Reshaping a minibinder against D-aminoacyl-tRNA deacylase

A phenylalanine on a β-strand of the target marks the centre of this site, where the binder lays a strand alongside and a helix across the neighbouring side chains. The target is D-aminoacyl-tRNA deacylase from Bacteria candidate phyla, and the binder has 63 residues.

Target sequence: MKLLIQRVSRASVFINNSLISEIENGLCVFIGFCKDDTEGIIEKGVKKLLNLRIFEDENNKMNKSVKDLNGEVLLISQFTLCADMNSGNRPSFDYAMKIENANILFEKFYDLVSKEIRIKKGVFRSLMDIQLVNHGPATFVLEIK

Starting binder: SEDRMIIIFTDPDGEVYTYELESDDFEELNDRAARILEEPMRRFGRGDREVTPVADIEVLDLQ

Structure prediction before any mutation:
Amino acid sequence: MKLLIQRVSRASVFINNSLISEIENGLCVFIGFCKDDTEGIIEKGVKKLLNLRIFEDENNKMNKSVKDLNGEVLLISQFTLCADMNSGNRPSFDYAMKIENANILFEKFYDLVSKEIRIKKGVFRSLMDIQLVNHGPATFVLEIK
Amino acid sequence: SEDRMIIIFTDPDGEVYTYELESDDFEELNDRAARILEEPMRRFGRGDREVTPVADIEVLDLQ
């Protein structure tokens, strides 16, 4: 399972110029499920995302998680995170999970996060316009096995 | 099995840093990420700011 995590002051999802979902301070999370991912990885991924200490405290130390700030998550499905570029300039998606199975894991990830903090999501299998303000900027690619 | 973390951070001077970390202990990754994000902001200027050239992402070994 792969997460691309952007620390944001704001992030929004648009479809056909219509606002679908929006968060303020928190994390914009692009999630990709790879071929060998199972439901067991979801609980691990949620725990690690929510405990990632990448926000400053009152003393300018990275001691705060998104959960500690009562921040928000915007969750977006991104199968291209499991692309393989090793053989040339043409990406391979052979390592990406099948879309129906990826949707099941995406919804489970969303549901587990929703029990802990505010979470919004994009629309699975939709062309989306993502607008965000990366705060830092700070970007993290987390690969969980 | 190890978790992998890539950190892409831009300092206040606009210099971009890329770090690749691996560990079977996620709390080690978490602590190192915190140190990486703090260090450029507070001690990287020991008279001279040291800046590592940026590789955008090593996830796919771009060719």

That phenylalanine is the target's Phe140, touched by the binder's Ile7 and Leu37. The binder's first strand makes backbone hydrogen bonds along the target from Pro137 to Glu143, while its helix meets the target's Lys48, Leu52, Arg53 and Met62.

All structures and effects on binding here are a computer model's presumably reasonable guesses, and none is a measurement. Each step makes substitutions in the binder and compares the variant with the running best, initially the starting design.

1. In the I6W and R42K variant, the predicted bond with the target is stronger than in the starting design. On the first strand, Trp6 keeps the backbone hydrogen bond and side-chain contact with the target's Val141, and its larger ring also reaches Glu143. In the helix, Lys42 remains near the target's like-charged Lys61. The binder repositions, and its Glu38 gains a salt bridge to Lys61, so the benefit may be partly indirect. Both substitutions carry forward.

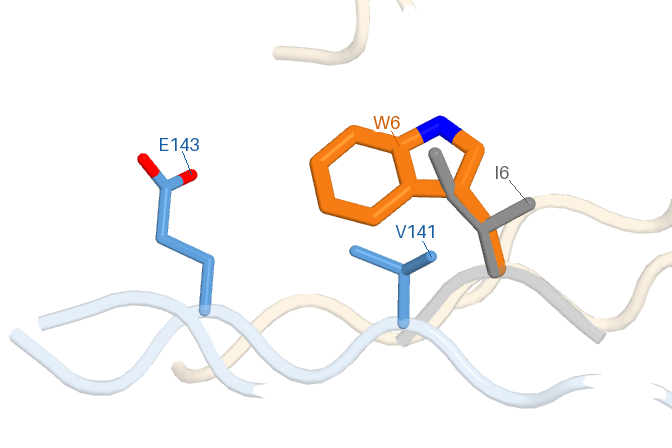
I6W beside the target's Val141 and Glu143, with the old side chain gray, the new one orange and target residues blue. Only one of the repeated predictions is pictured each time, with dashes for its possible hydrogen bonds; the discussion ignores those that don't recur across predictions.

2. Relative to the running best, F9D, T10F and F26M seem to disfavor complex formation. The model cannot place this variant reliably. Phe9 and Thr10, on the first strand, only grazed the target around Pro137, whereas Phe26 in the helix lay against the target's Lys48, Leu52 and Leu142. Flexible methionine may fill that patch less well than a ring, although the other substitutions could also be responsible.

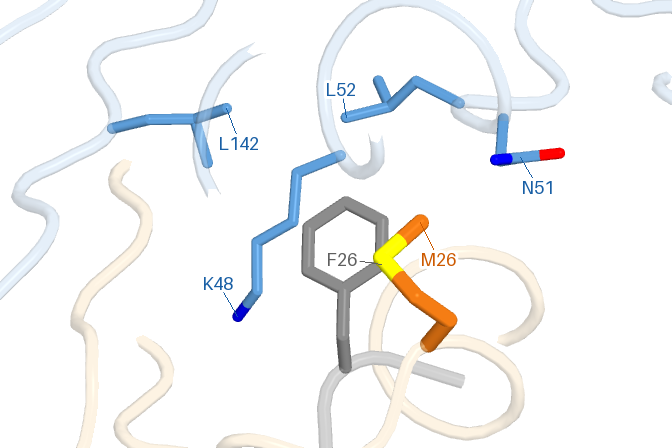
F26M with the target's Lys48, Asn51, Leu52 and Leu142.

3. For L37F with I57R, the predicted binding verdict is strongly unfavorable, and no dependable complex emerges. Leu37 in the helix fitted against the target's Met62 and Phe140, where a rigid ring may be too bulky. The loop residue Ile57 only brushed the target's Gln6, Phe30 and Gln78, and arginine adds both length and charge there. The two effects cannot be separated.

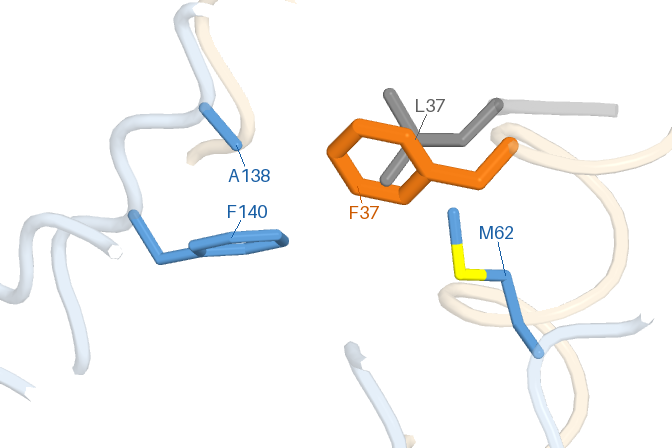
L37F with the target's Met62, Ala138 and Phe140.

4. Following F26E and D61M, the modelled complex shows severely impaired binding, and its arrangement is uncertain. Methionine at loop position 61 removes a charge that sat near the target's like-charged Asp84, which ought to help. Glu26, however, brings a carboxylate to the target's Leu52 and Leu142. Burying charge against leucines is costly, making this the likelier culprit.

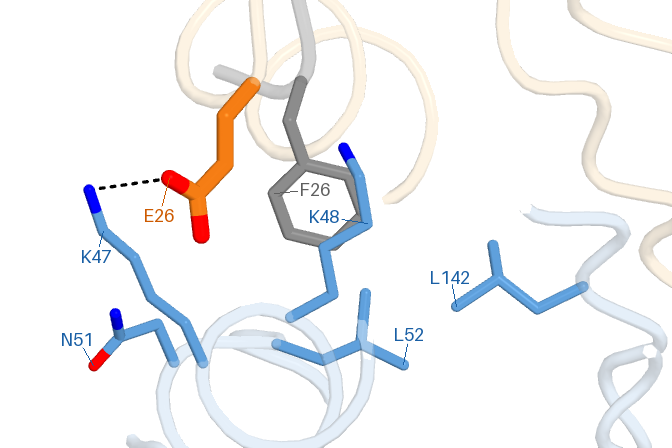
F26E with the target's Lys47, Lys48, Asn51, Leu52 and Leu142.

5. Between the running best and the variant with W6I and R49F, the better predicted binder is the variant. Position 6 returns to isoleucine and retains only its backbone bond to the target's Val141, so tryptophan appears dispensable. On the third strand, Phe49 touches the target's Pro137 as arginine did and adds a backbone hydrogen bond with Asn134. Aromatic rings sit well against proline, which may help align the strand. Both substitutions are kept.

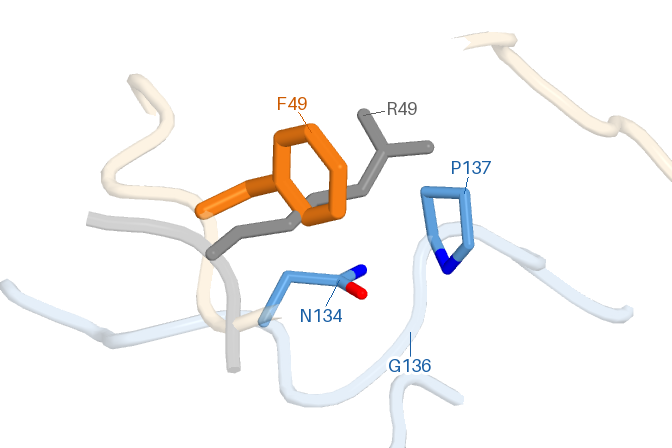
R49F with the target's Asn134, Gly136 and Pro137.

6. Carrying F26Q and D48L, the binder is expected to attach far less firmly, and the model finds no trustworthy placement. Gln26 is neutral but still polar for the target's leucine patch. On the third strand, Asp48 touched the target's Val133 and hydrogen-bonded to His135, a bond that leucine's side chain cannot make. Either loss could matter.

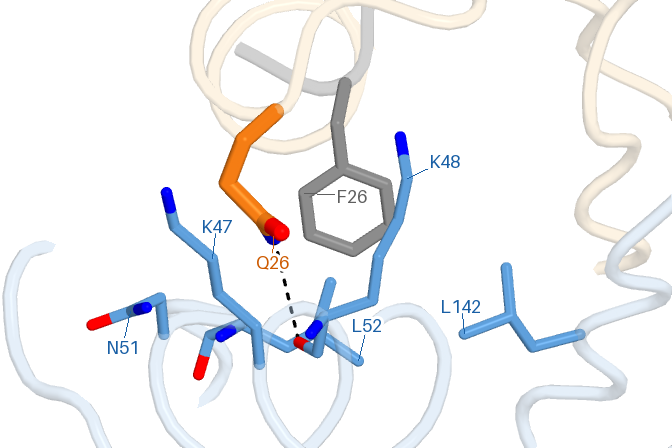
F26Q with the target's Lys47, Lys48, Asn51, Leu52 and Leu142.

7. In the E27L and E50S variant, the computed bond with the target is about as strong as in the running best. Leu27 in the helix gives up a salt bridge to the target's Arg53. On the third strand, Ser50 loses glutamate's marginal contact with the target's Leu132 and Val133. The salt bridge seems expendable, perhaps because the binder's Asp31 also pairs with Arg53. The running best stands.

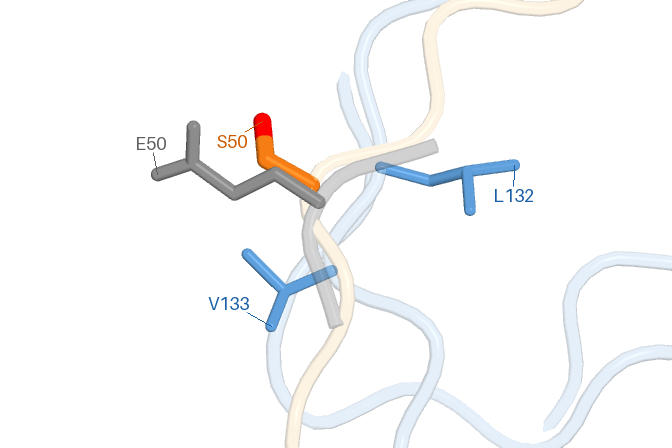
E50S with the target's Leu132 and Val133.

8. Compared with the running best, G47H and V51A appear to favor complex formation. His47, in the loop before the third strand, preserves glycine's backbone bond with the target's Gly136 and sets a ring against Pro137. Ala51 still touches the target's Leu132 and now bonds to its backbone, possibly because a smaller side chain lets the strands draw closer. Both join the running best.

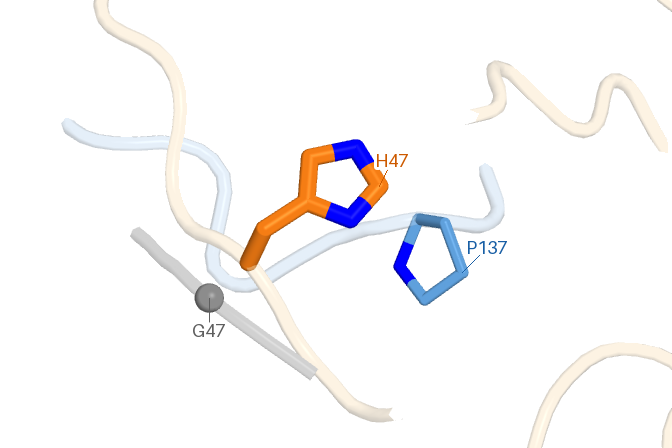
G47H with the target's Pro137.

9. Looking at I7T, I57E and V59E, the predicted verdict is favorable. Thr7 maintains the contact with the target's Phe140. Ile57 had no lasting contact, but Glu57 hydrogen-bonds to the target's Ser77 and the backbone of Gln78 and Phe79, and lies against Arg125. Further along the loop, position 59 trades the target's Met85 and Pro91 for Phe79. The carboxylate's new polar network is the most plausible gain, though it is not tested alone. All three carry forward.

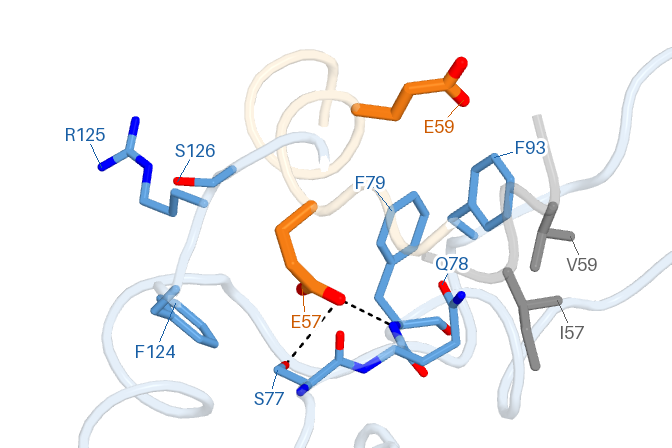
I57E and V59E, with the old binder laid onto the new pose, near the target's Ser77, Gln78, Phe79 and Arg125.

10. With D48A and V54L, the complex is predicted to show greatly impaired binding. Ala48 loses aspartate's hydrogen bonds to the target's His135 and the Gly136 backbone. On the fourth strand, Leu54 loses valine's backbone bond to the target's Gln78. The binder moves, and its Pro53 lets go of the target's Phe30 and Ile130, suggesting that this whole stretch loosens.

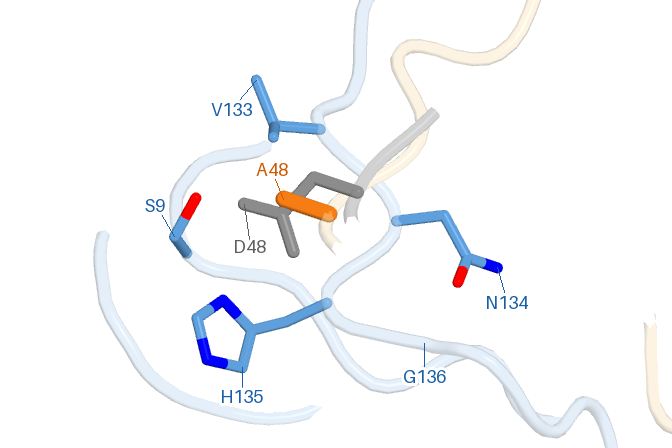
D48A with the target's Ser9, Val133, Asn134, His135 and Gly136.

11. Of the running best and the variant with T7V and L37V, the model prefers the running best as a binder. Val7 touches the target's Phe140 as threonine did. Val37 retains the target's Met62 and Phe140 and adds Ala138, while the binder's Glu38 loses its salt bridge to Lys61. The contacts offer no clear explanation, though valine is generally less suited to a helix than leucine.

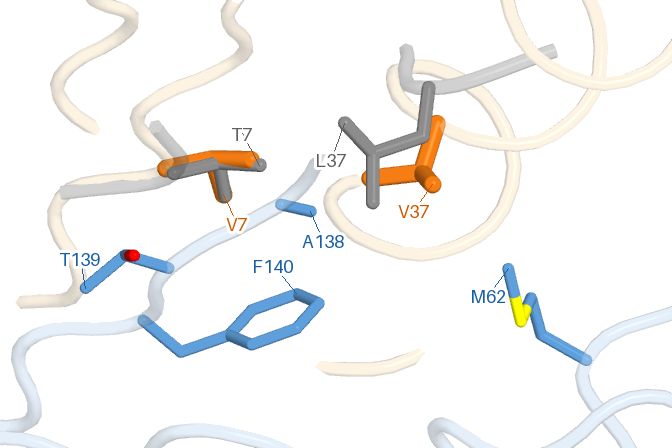
L37V and T7V with the target's Met62, Ala138, Thr139 and Phe140.

12. Bearing S1A and A33L, the binder is predicted to hold the target much less firmly. Both positions gain contact: the terminal Ala1 with the target's Lys145, and Leu33 in the helix with Phe140. Yet the binder's Ile6, Ile8 and Ala34 lose side-chain contacts with the target's Val141, Thr139 and Met62, respectively. Leucine may act as a wedge where alanine just fitted.

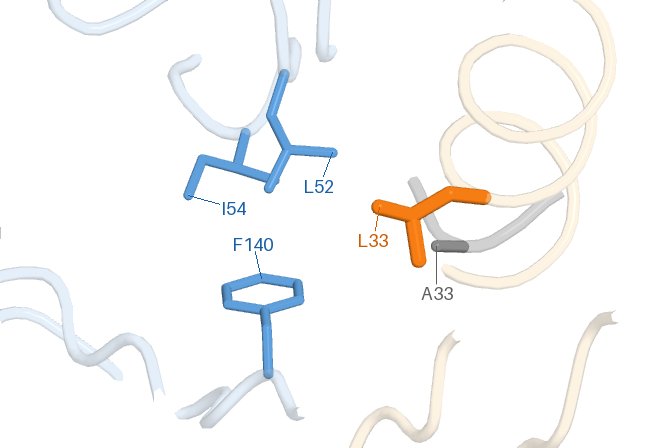
A33L with the target's Leu52, Ile54 and Phe140.

13. In the I8V, D48S and L62N variant, the modelled bond is weaker than in the running best. Val8 preserves the first strand's contacts with the target's Thr139, and position 62, in the tail, makes no lasting contact either way. Ser48 still hydrogen-bonds to the target's His135 but no longer engages Val133 or Gly136. A short hydroxyl seems only a partial stand-in for aspartate.

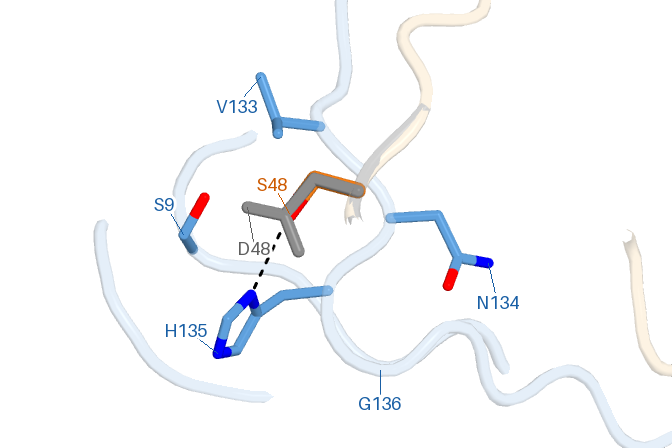
D48S with the target's Ser9, Val133, Asn134, His135 and Gly136.

14. Relative to the running best, R46P and E57L seem to disfavor complex formation strongly. In its loop, Pro46 escapes repulsion from the target's Arg7 and touches His135, but forfeits a salt bridge to the target's Glu56. Leu57 loses all of glutamate's contacts around the target's Ser77, and the binder settles differently. Both substitutions remove polar anchors, which probably outweighs the relief.

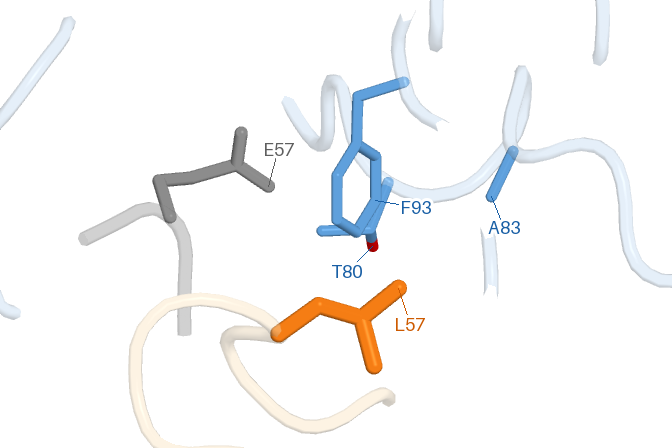
E57L, with the old binder laid onto the new pose, near the target's Thr80, Ala83 and Phe93.

15. For T7I with L37W, the computed binding verdict is unfavorable. Ile7 stays against the target's Phe140. Trp37 leaves that ring and reaches the target's Gly136, Pro137 and Ala138, keeping Met62, while the binder's Met41 loses its own contact with Met62. Since smaller and larger replacements have both accompanied losses, position 37 appears to need leucine's particular shape.

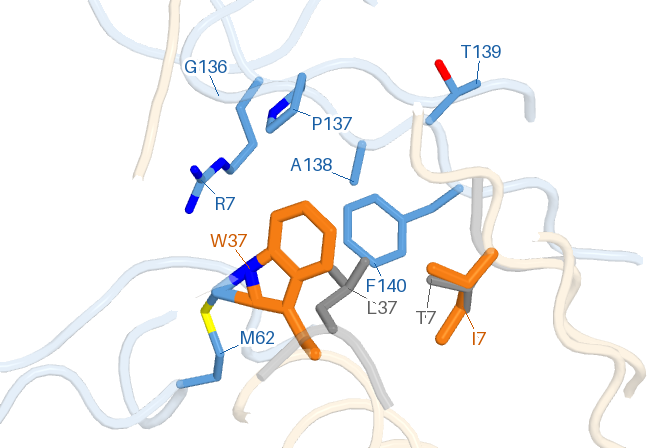
L37W and T7I with the target's Met62, Gly136, Pro137, Ala138 and Phe140.

16. Following N30T, E59V and Q63R, the complex shows essentially unchanged predicted binding. Thr30 in the helix still touches the target's Leu52 and Arg53 but drops a hydrogen bond to the Arg53 backbone. In the tail, Val59 and Arg63 lose the target's Phe79 and Phe93, respectively. The binder's salt bridges to Arg53 also disappear, so these contacts may contribute little. The running best is retained.

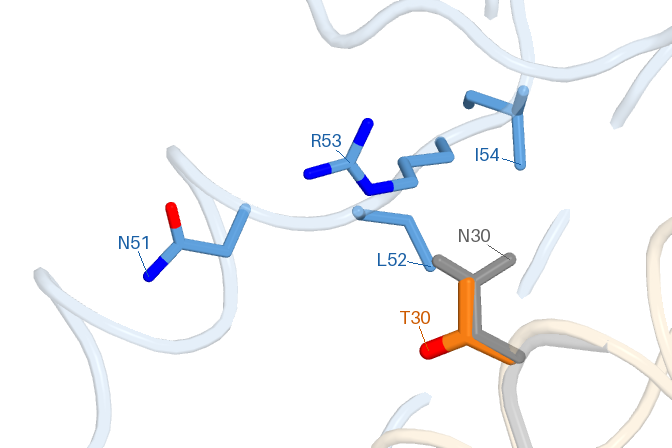
N30T with the target's Asn51, Leu52, Arg53 and Ile54.

17. Between the running best and the variant with S1G and M41D, the running best is by far the better predicted binder. The variant's position on the target is unresolved. Ser1 only skimmed the target's Lys145, whereas Met41 in the helix rested against the target's Met62. Replacing that nonpolar contact with a short, charged side chain is the more likely cause.

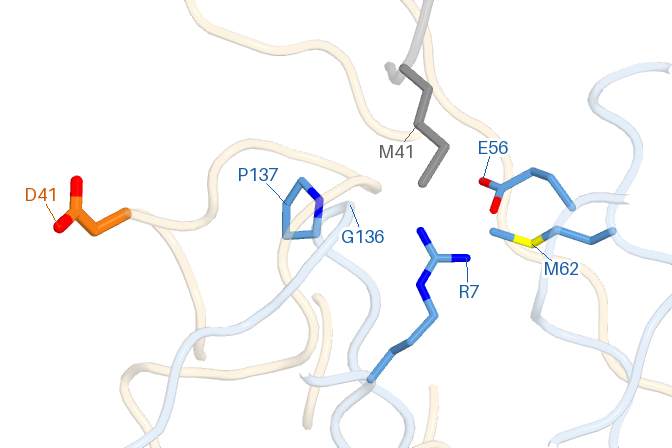
M41D, with the variant laid onto the earlier design's pose, near the target's Arg7, Glu56, Met62, Gly136 and Pro137.

18. Carrying T7V and P40N, the binder is expected to attach more firmly. Val7 presents a wholly nonpolar side chain to the target's Phe140, while position 40 stays clear of the target. Removing proline may relax the helix, where Leu37 now reaches the target's Ala138 and Glu38 engages Lys61 and Met62 more closely. T7V also featured in the loss at step 11, so its effect alone is unknown. Both substitutions are kept.

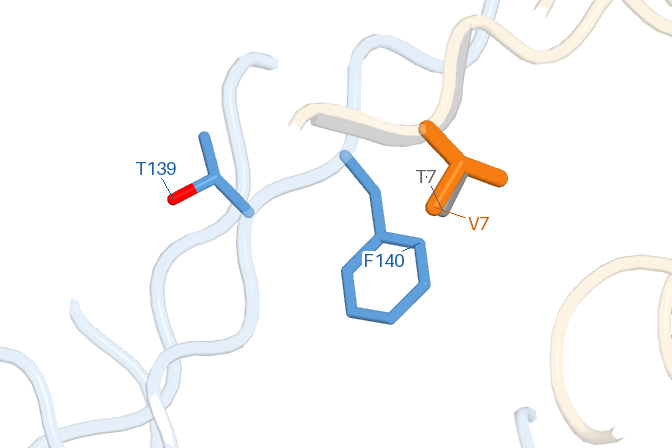
T7V with the target's Thr139 and Phe140.

The variant from step 18 is the best overall, with a confidently modelled interface and far better predicted binding than the start. It carries I7V, P40N, R42K, G47H, R49F, V51A, I57E and V59E.

Final binder: SEDRMIVIFTDPDGEVYTYELESDDFEELNDRAARILEENMKRFGRHDFEATPVADEEELDLQ

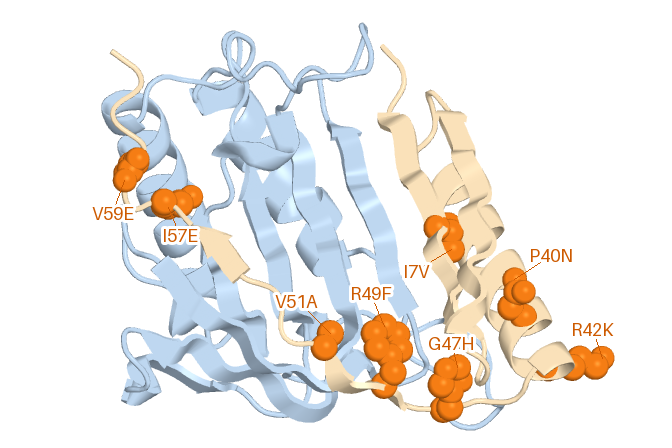
The whole final complex, with the target pale blue, the binder pale orange and side chains that differ from the start as orange spheres.

The predictions favor a binder that pairs backbone with backbone: positions 4, 6 and 8 with the target's Glu143, Val141 and Thr139, and positions 47 to 55 along the target from Gly136 to Met128. They also favor closely fitted side chains. On the binder, that means a compact, branched residue at 7 and leucine at 37 against the target's Phe140, phenylalanine at 26 against Leu52 and Leu142, methionine at 41 against Met62, and rings at 47 and 49 beside Pro137.

The preferred polar anchors are the binder's Asp48, facing the target's His135, and Glu57, facing Ser77 and the adjoining backbone. Salt bridges to the target's Arg53 look less important. Although every substitution was tested in combination, the predictions argue against polar or charged residues at binder positions 26 and 41, extra bulk at 33 or 37, and loss of the carboxylate at 48 or 57.